The target is a VOC domain-containing protein from Deinococcaceae, possibly a single domain of it. Its site consists mainly of two loops, along with adjoining strand and helix residues.

Target sequence: MIVGLDHVQVCAPAGCEEAARTFFGTFLELPELRKPAPLRPHGGAWFGLPDGRQVHVGVEQAFAPARKAHPCLRCDDLEALTRRAEQFGVACEPDDRLEQRRVYLADPWGNRWEVVEGGHGSEVLLNDE

The binder is a 63-residue minibinder that faces this site with two helices and the loop between them.

Starting sequence: SEAEIWRAVNAYVEQLRELVADGYSDANLARMARLLRIAARRSEAAREYVERVLREVDEERRQ

Backbone model:
């Protein structure tokens, strides 16, 4: 049976790797991972998250970003992320409609990323393991 | 859980060694080191292991 989320993939045009390293590596401070050798010729880049899950940027011909579909990441300091987005010129839109604070980022290719603050979400989780 | 922590730590230690061997940038290696410390933060044993691995990698890079 399904036991969890393994990774998320967003797409980008061919040649996206440098911009991906800037956005996910430099801005979000995620390490780039070594892709398996059979997949390297397809381009793109993979990045690690502390819990073992991954972000994959895949090359797509005739790429266009989705209008609504988006991944969500968890952040431990949303205020610091917001300041960093301003410094990097990354579009960052706060959303205070819900109890859990969140922002929406745009990556270099127009994909939408939701980011929630972990402290708020994790405090209301069930007591189960 | 302890098991989940060690799965992530072991996978990223393997990645770290491969990244060093393939000559990835110092900035990327620093991000991996930070990520490993975060992954291990709730396990004393994992934190100790991660710090030992990071010292070994630093020594190898100075050779």
């Amino acid at each position: 049976m399904i036991v969890g989320l393994d990774h998320v993939q967003v797409c980008a045009p061919a040649g996206c790797e440098e911009a991906a390293r800037t956005f996910f590596g430099t801005f979000l401070e995620l390490p780039e991972l070594r892709k398996p050798a059979p997949l390297r010729p397809h381009g793109g880049a993979w990045f690690g998250l502390p819990d073992g899950r991954q972000v994959h940027v895949g090359v797509e011909q005739a790429f266009a970003p989705a209008r609504k579909a988006h991944p969500c990441l968890r952040c431990d300091d949303l205020e610091a992320l917001t300041r960093r987005a301003e410094q990097f010129g990354v579009a960052c839109e706060p959303d205070d409609r819900l109890e859990q604070r969140r922002v929406y980022l745009a990556d270099p290719w127009g994909n939408r990323w939701e980011v929630v603050e972990g402290g708020h979400g994790s405090e209301v989780l069930l007591n189960d393991e | 859980s302890e098991a989940e922590i060690w799965r992530a730590v072991n996978a990223y230690v393997e990645q770290l060694r491969e990244l060093v061997a393939d000559g990835y940038s110092d900035a990327n290696l620093a991000r991996m080191a930070r990520l490993l410390r975060i992954a291990a933060r709730r396990s004393e044993a994992a934190r100790e292991y991660v710090e030992r691995v990071l010292r070994e990698v630093d020594e190898e890079r100075r050779q």

All structures and effects described here come from computation rather than experiment. Each design is made from, and compared with, the best one so far, called the parent sequence.

The first design combines L19V, M32R, L35A and A39S. On binder helix 2, Met32 rests on target Pro31, and Leu35 on target Pro31 and Gly48 to Pro50; binder Leu19 and Ala39 only graze the target. In short, predicted binding is much worse. No reliable pose emerges. Loss of nonpolar packing around the prolines is a plausible cause, though no single mutation can be blamed.

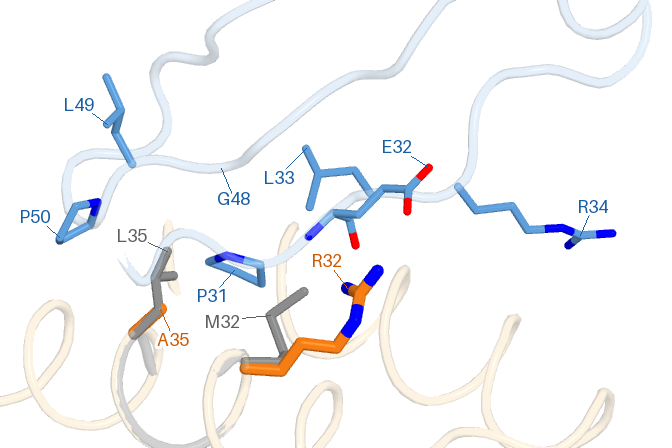
L35A and M32R overlaid on the parent pose near target Pro31 and Pro50, with old side chains gray, new ones orange and target residues blue. Dashes in these pictures mark polar contacts in a single prediction; the text goes by what most predictions agree on, which may be fewer bonds.

The next design carries L19Y, R34N, L35S and A39L. Of the binder residues replaced, only Leu35 is well packed against the target; the binder's Arg34 just brushes target Glu29. If these mutations are introduced, binding is predicted to weaken sharply. Leu39 reaches target Pro50 and Asp51, but Ser35 hardly meets the prolines, and Tyr19 and Asn34 make no lasting contact. The pose shifts and binder Tyr12 loses packing, perhaps because Leu35 no longer holds helix 2 in place.

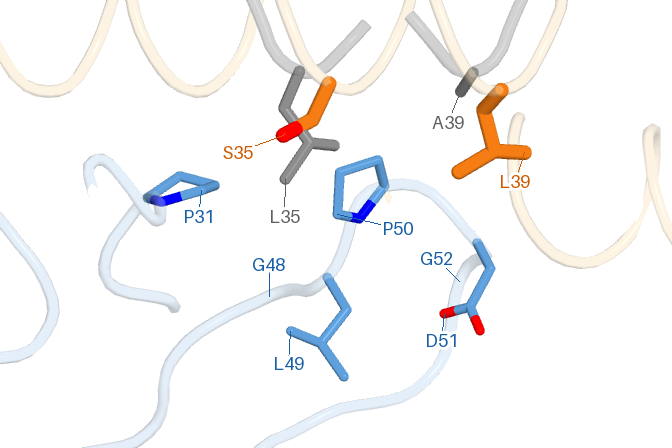
L35S and A39L near target Pro31, Pro50 and Asp51.

Q15E, E18D, D22N and Y24F are made together. Binder Gln15 hydrogen-bonds to the backbone of target Arg34, Glu18 and Asp22 form salt bridges with that arginine, and Tyr24 lies against target Glu32. According to the prediction, this variant binds worse than the parent sequence. Asp18 keeps its salt bridge and Phe24 still packs, but Asn22 trades its bridge for a hydrogen bond and Glu15 nearly disengages. Either loss could contribute.

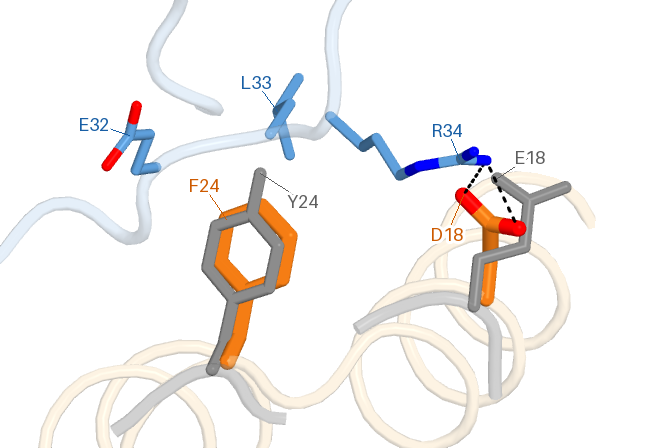
Y24F and E18D beside target Glu32, Leu33 and Arg34.

D22E lengthens an acidic side chain on helix 1 that pairs with target Arg34. Against the parent sequence, it is expected to tie on binding and is not kept. Glu22 retains the salt bridge and adds one to target Arg40. An exposed ion pair may gain little over interaction with water.

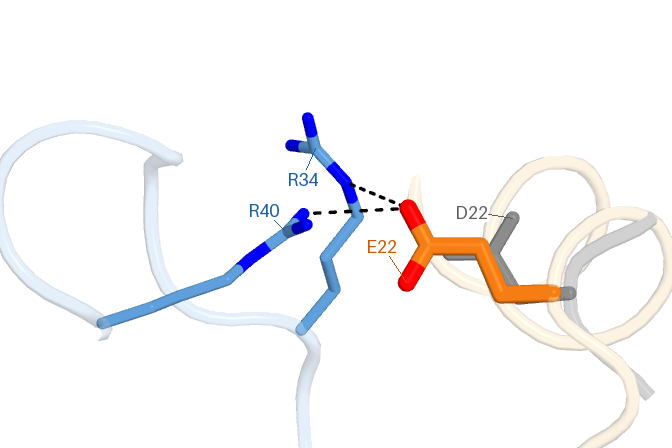
D22E with target Arg34 and Arg40.

M32L replaces the methionine on target Pro31 with a branched nonpolar residue. Once it is introduced, predicted binding becomes weaker. Leu32 still meets the proline, but binder Tyr24 loses contact with target Glu32, suggesting that flexible methionine fits this space better.

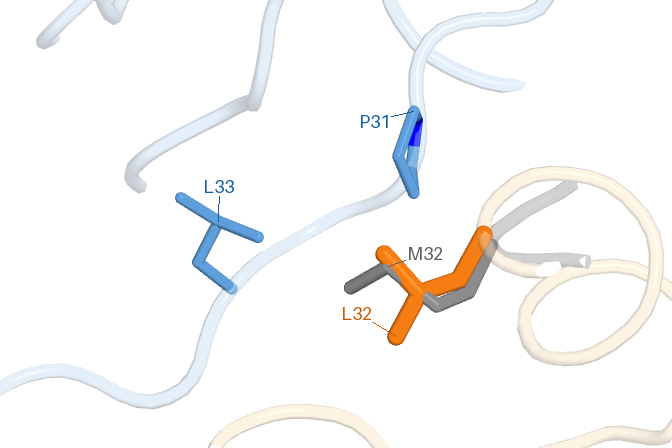
M32L beside target Pro31 and Leu33.

Another design combines Y12S, L19K, R31F and A39L. Binder Tyr12 lies against target Leu33, Gly48, Leu49 and Gly52 and hydrogen-bonds to the backbone of Leu49 and Arg53. Binder Arg31 bonds to target Thr26 and the Gly25 backbone, while Leu19 and Ala39 are peripheral. This variant is expected to bind far less tightly than the parent sequence. It has no dependable pose, possibly because both helices lose hydrogen-bonding anchors at once.

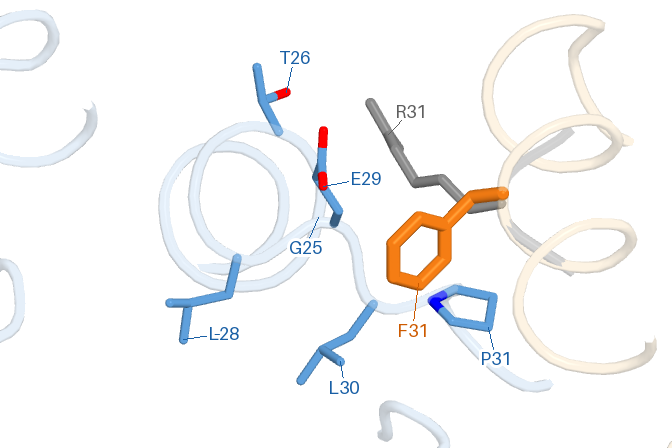
R31F overlaid on the parent pose near target Gly25, Thr26 and Glu29.

M32N puts a short amide in place of the methionine that touches target Pro31. The predicted result is much worse binding. The binder cannot be placed with confidence. Taken with M32L, this suggests that the position needs both reach and nonpolar character.

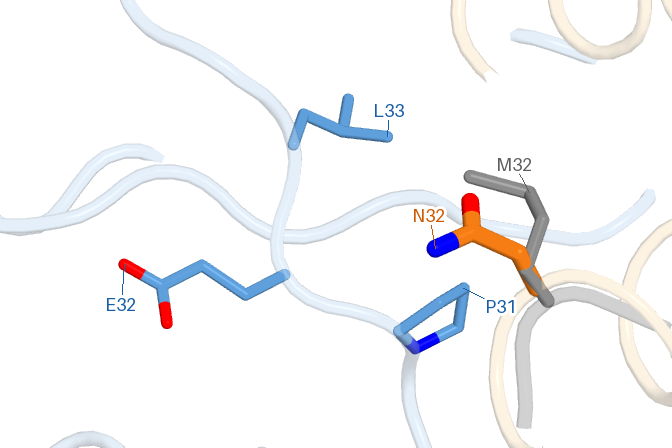
M32N near target Pro31, Glu32 and Leu33.

Q15L changes the helix 1 glutamine that lies along target Leu33 and Arg34 and bonds to the latter's backbone. If it is introduced, modelled binding weakens greatly. No convincing pose remains. Neither leucine nor the charged glutamate tried earlier can donate a side-chain hydrogen bond, so the amide probably matters.

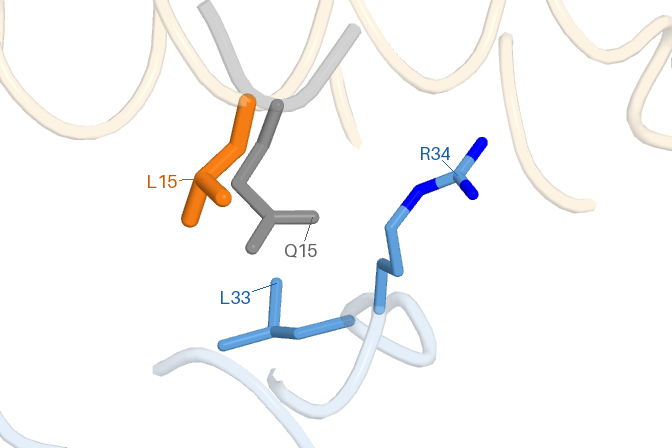
Q15L beside target Leu33 and Arg34.

R31Y replaces the helix 2 arginine that runs along target Glu29 to Pro31 and bonds to Gly25 and Thr26. The prediction has this variant binding far worse than the parent sequence. Its placement is uncertain; a rigid ring presumably cannot reproduce arginine's reach and array of hydrogen-bond donors.

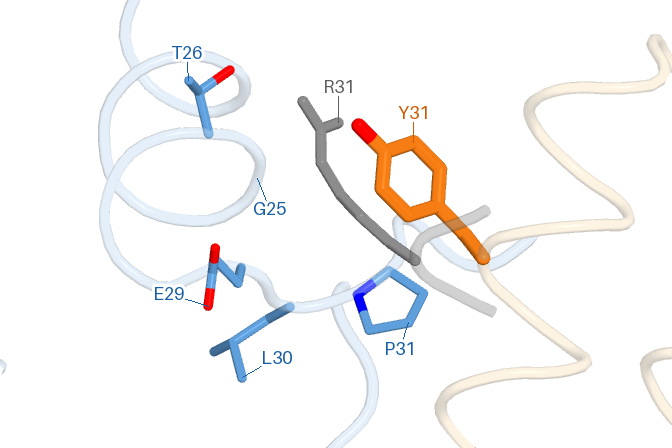
R31Y with target Gly25, Thr26 and Glu29 to Pro31.

A11Q enlarges a helix 1 alanine that has no consistent target contact. Against the parent sequence, it is expected to win on binding, and it is carried forward. Gln11 hydrogen-bonds to target Gln54 and the Gly52 backbone, apparently extending the interface to polar groups beyond alanine's reach.

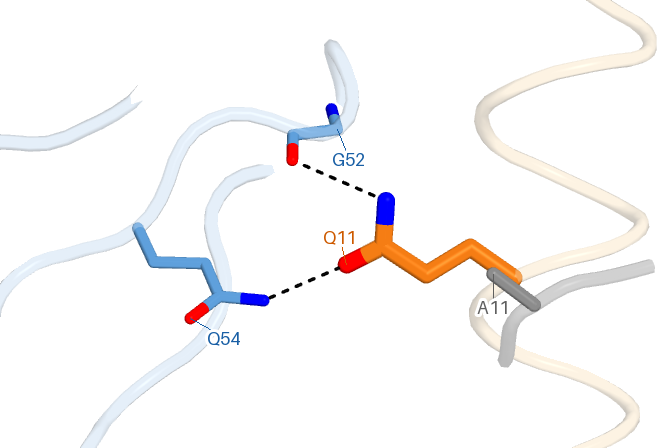
A11Q with target Gly52 and Gln54.

I38L moves the branch point of a helix 2 side chain resting on target Pro50. With this mutation, the binder is predicted to be neither tighter nor weaker, so Ile38 stays. Leu38 covers the same proline, which seems to accept either shape.

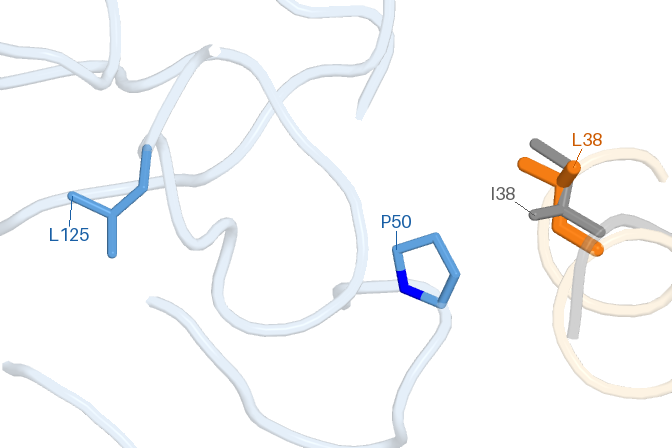
I38L near target Pro50 and Leu125.

L35F substitutes an aromatic ring for the leucine between target Pro31 and Gly48 to Pro50. This variant is computed to bind less tightly than the parent sequence. Phe35 additionally touches target Leu30, but binder Gln11 loses its bond to target Gln54, and binder Tyr12 comes away from target Leu33 and Gly48. The extra bulk may displace helix 1.

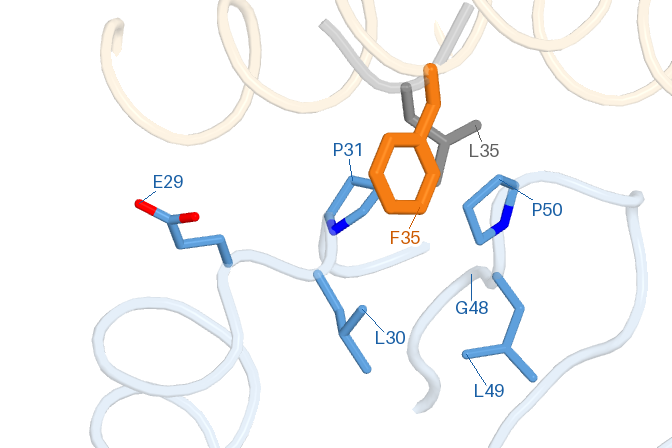
L35F among target Leu30, Pro31 and Gly48 to Pro50.

N28L alters the helix 2 asparagine that contacts target Pro31 and bonds to the backbone of target Glu32. In brief, modelled binding is much worse. Leu28 keeps only the proline contact, and binder Leu19, Asp22 and Tyr24 lose packing along the same target loop. The backbone hydrogen bond probably keeps this end of the binder aligned.

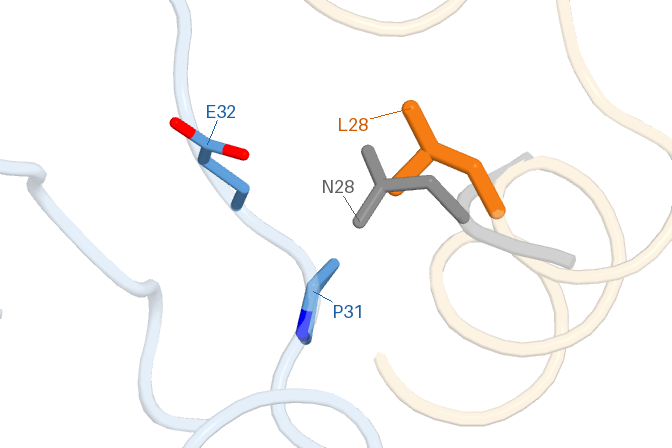
N28L beside target Pro31 and Glu32.

A8V adds bulk to a helix 1 alanine that touches target Asp51. If it is introduced, binding is expected to improve, and it joins A11Q in the parent sequence. Val8 covers both Asp51 and Gly52 of the target. A closer fit on this turn may explain the gain, although binder Gln11 loses its hydrogen bonds and Tyr12 its packing against target Leu49.

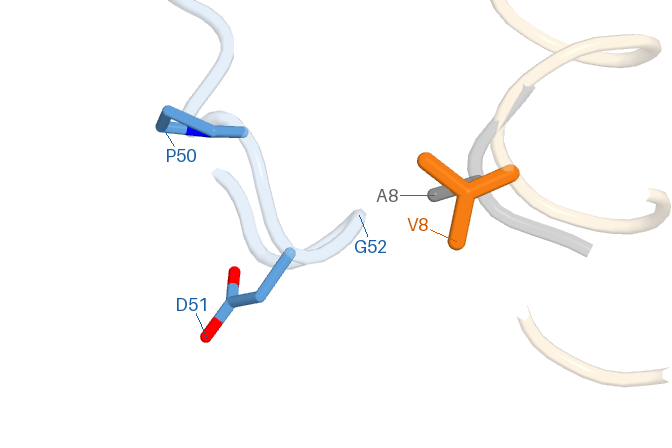
A8V with target Pro50, Asp51 and Gly52.

I5V, N28L, R31Y and L35F are combined next. Binder Ile5 has no stable target contact, whereas Asn28, Arg31 and Leu35 surround target Pro31. According to the prediction, this design binds far worse than the parent sequence. No reliable pose is found. The three helix 2 mutations were each unfavorable alone and probably account for the result.

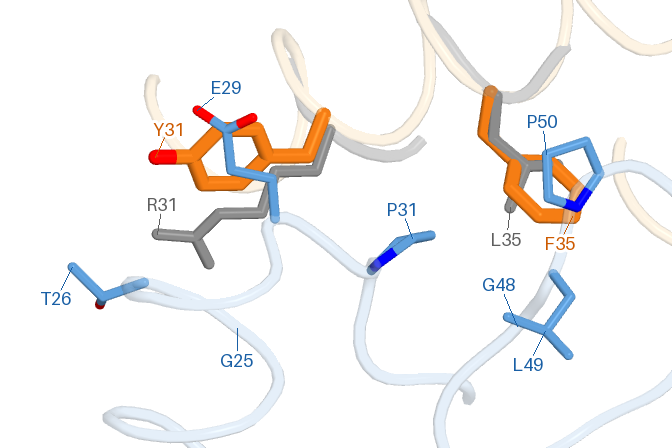
R31Y and L35F overlaid on the parent pose near target Gly25, Pro31 and Pro50.

N10D, L19Q, Y24W and R42G also come together. In the parent sequence, Leu19 contacts target Leu33 and Arg34, Tyr24 meets target Glu32, Arg42 bonds to the backbone of target Leu125, and Asn10 has no regular partner. Against that parent, this design is predicted to bind better, and all four mutations are kept. Gln19 hydrogen-bonds to the backbone of target Glu32, and Trp24 spreads over target Glu32 to Arg34. Asp10 and Gly42 make no lasting contact, so Gln19 and Trp24 are plausible contributors, but neither is tested alone.

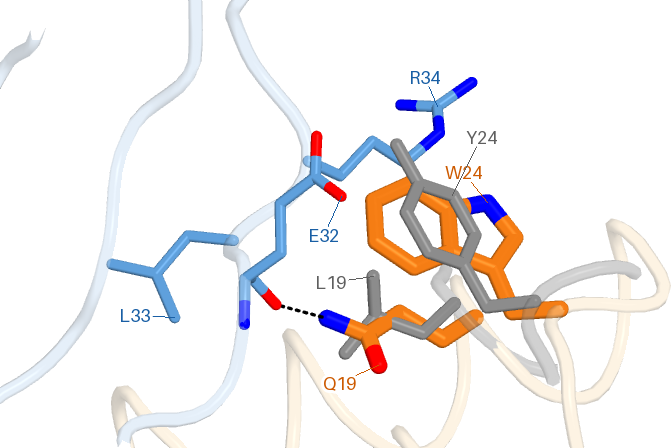
Y24W and L19Q beside target Glu32, Leu33 and Arg34.

Y12Q replaces the tyrosine that now sits against target Leu33 and Gly52 and bonds to the backbone of Leu49 and Arg53. Once it is introduced, predicted binding becomes weaker, so Tyr12 stays. Gln12 only skims target Leu33 and Gly52, probably lacking the ring's surface and the reach of its hydroxyl.

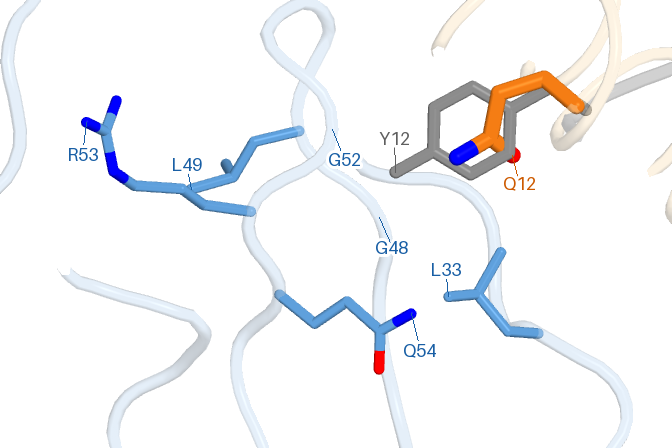
Y12Q near target Leu33, Leu49, Gly52 and Arg53.

The best design overall carries A8V, N10D, A11Q, L19Q, Y24W and R42G. It has a confidently modelled interface and is predicted to bind far better than the starting sequence.

Final sequence: SEAEIWRVVDQYVEQLREQVADGWSDANLARMARLLRIAARGSEAAREYVERVLREVDEERRQ

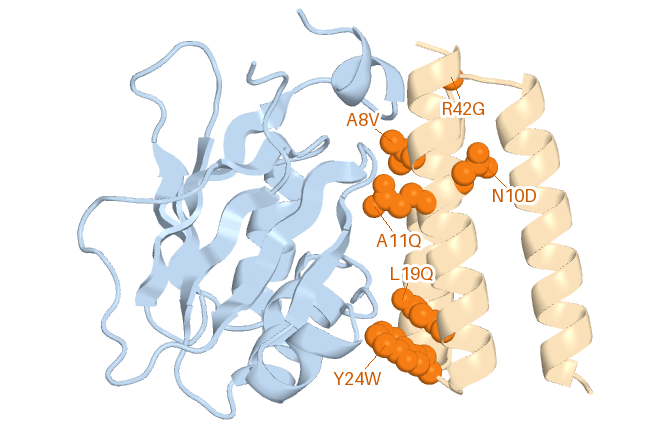
The whole final complex, with the target pale blue, the binder pale orange and side chains that differ from the start as orange spheres.

The predictions favor a binder that hydrogen-bonds to the target's exposed backbone while covering its prolines. Binder Tyr12, Gln15, Asn28 and Arg31 supply those bonds through an aromatic hydroxyl, two amides and a long basic side chain. Around target Pro31 and Pro50, the preferred binder residues are methionine at 32, leucine at 35 and isoleucine or leucine at 38. Acidic residues at 18 and 22 pair with target Arg34, with aspartate and glutamate about equal at 22.

Predicted gains lie at the edges of this core: valine at 8 and glutamine at 11 near target Gly52, although the glutamine's bonds do not persist, and, as part of a group, glutamine at 19 and tryptophan at 24 along target Glu32 to Arg34. The predictions argue against replacing the amides at 15 and 28 with leucine, removing the ring at 12, placing a ring at 31 or 35, or shortening Met32. An added contact is not expected to help if it unsettles these anchors.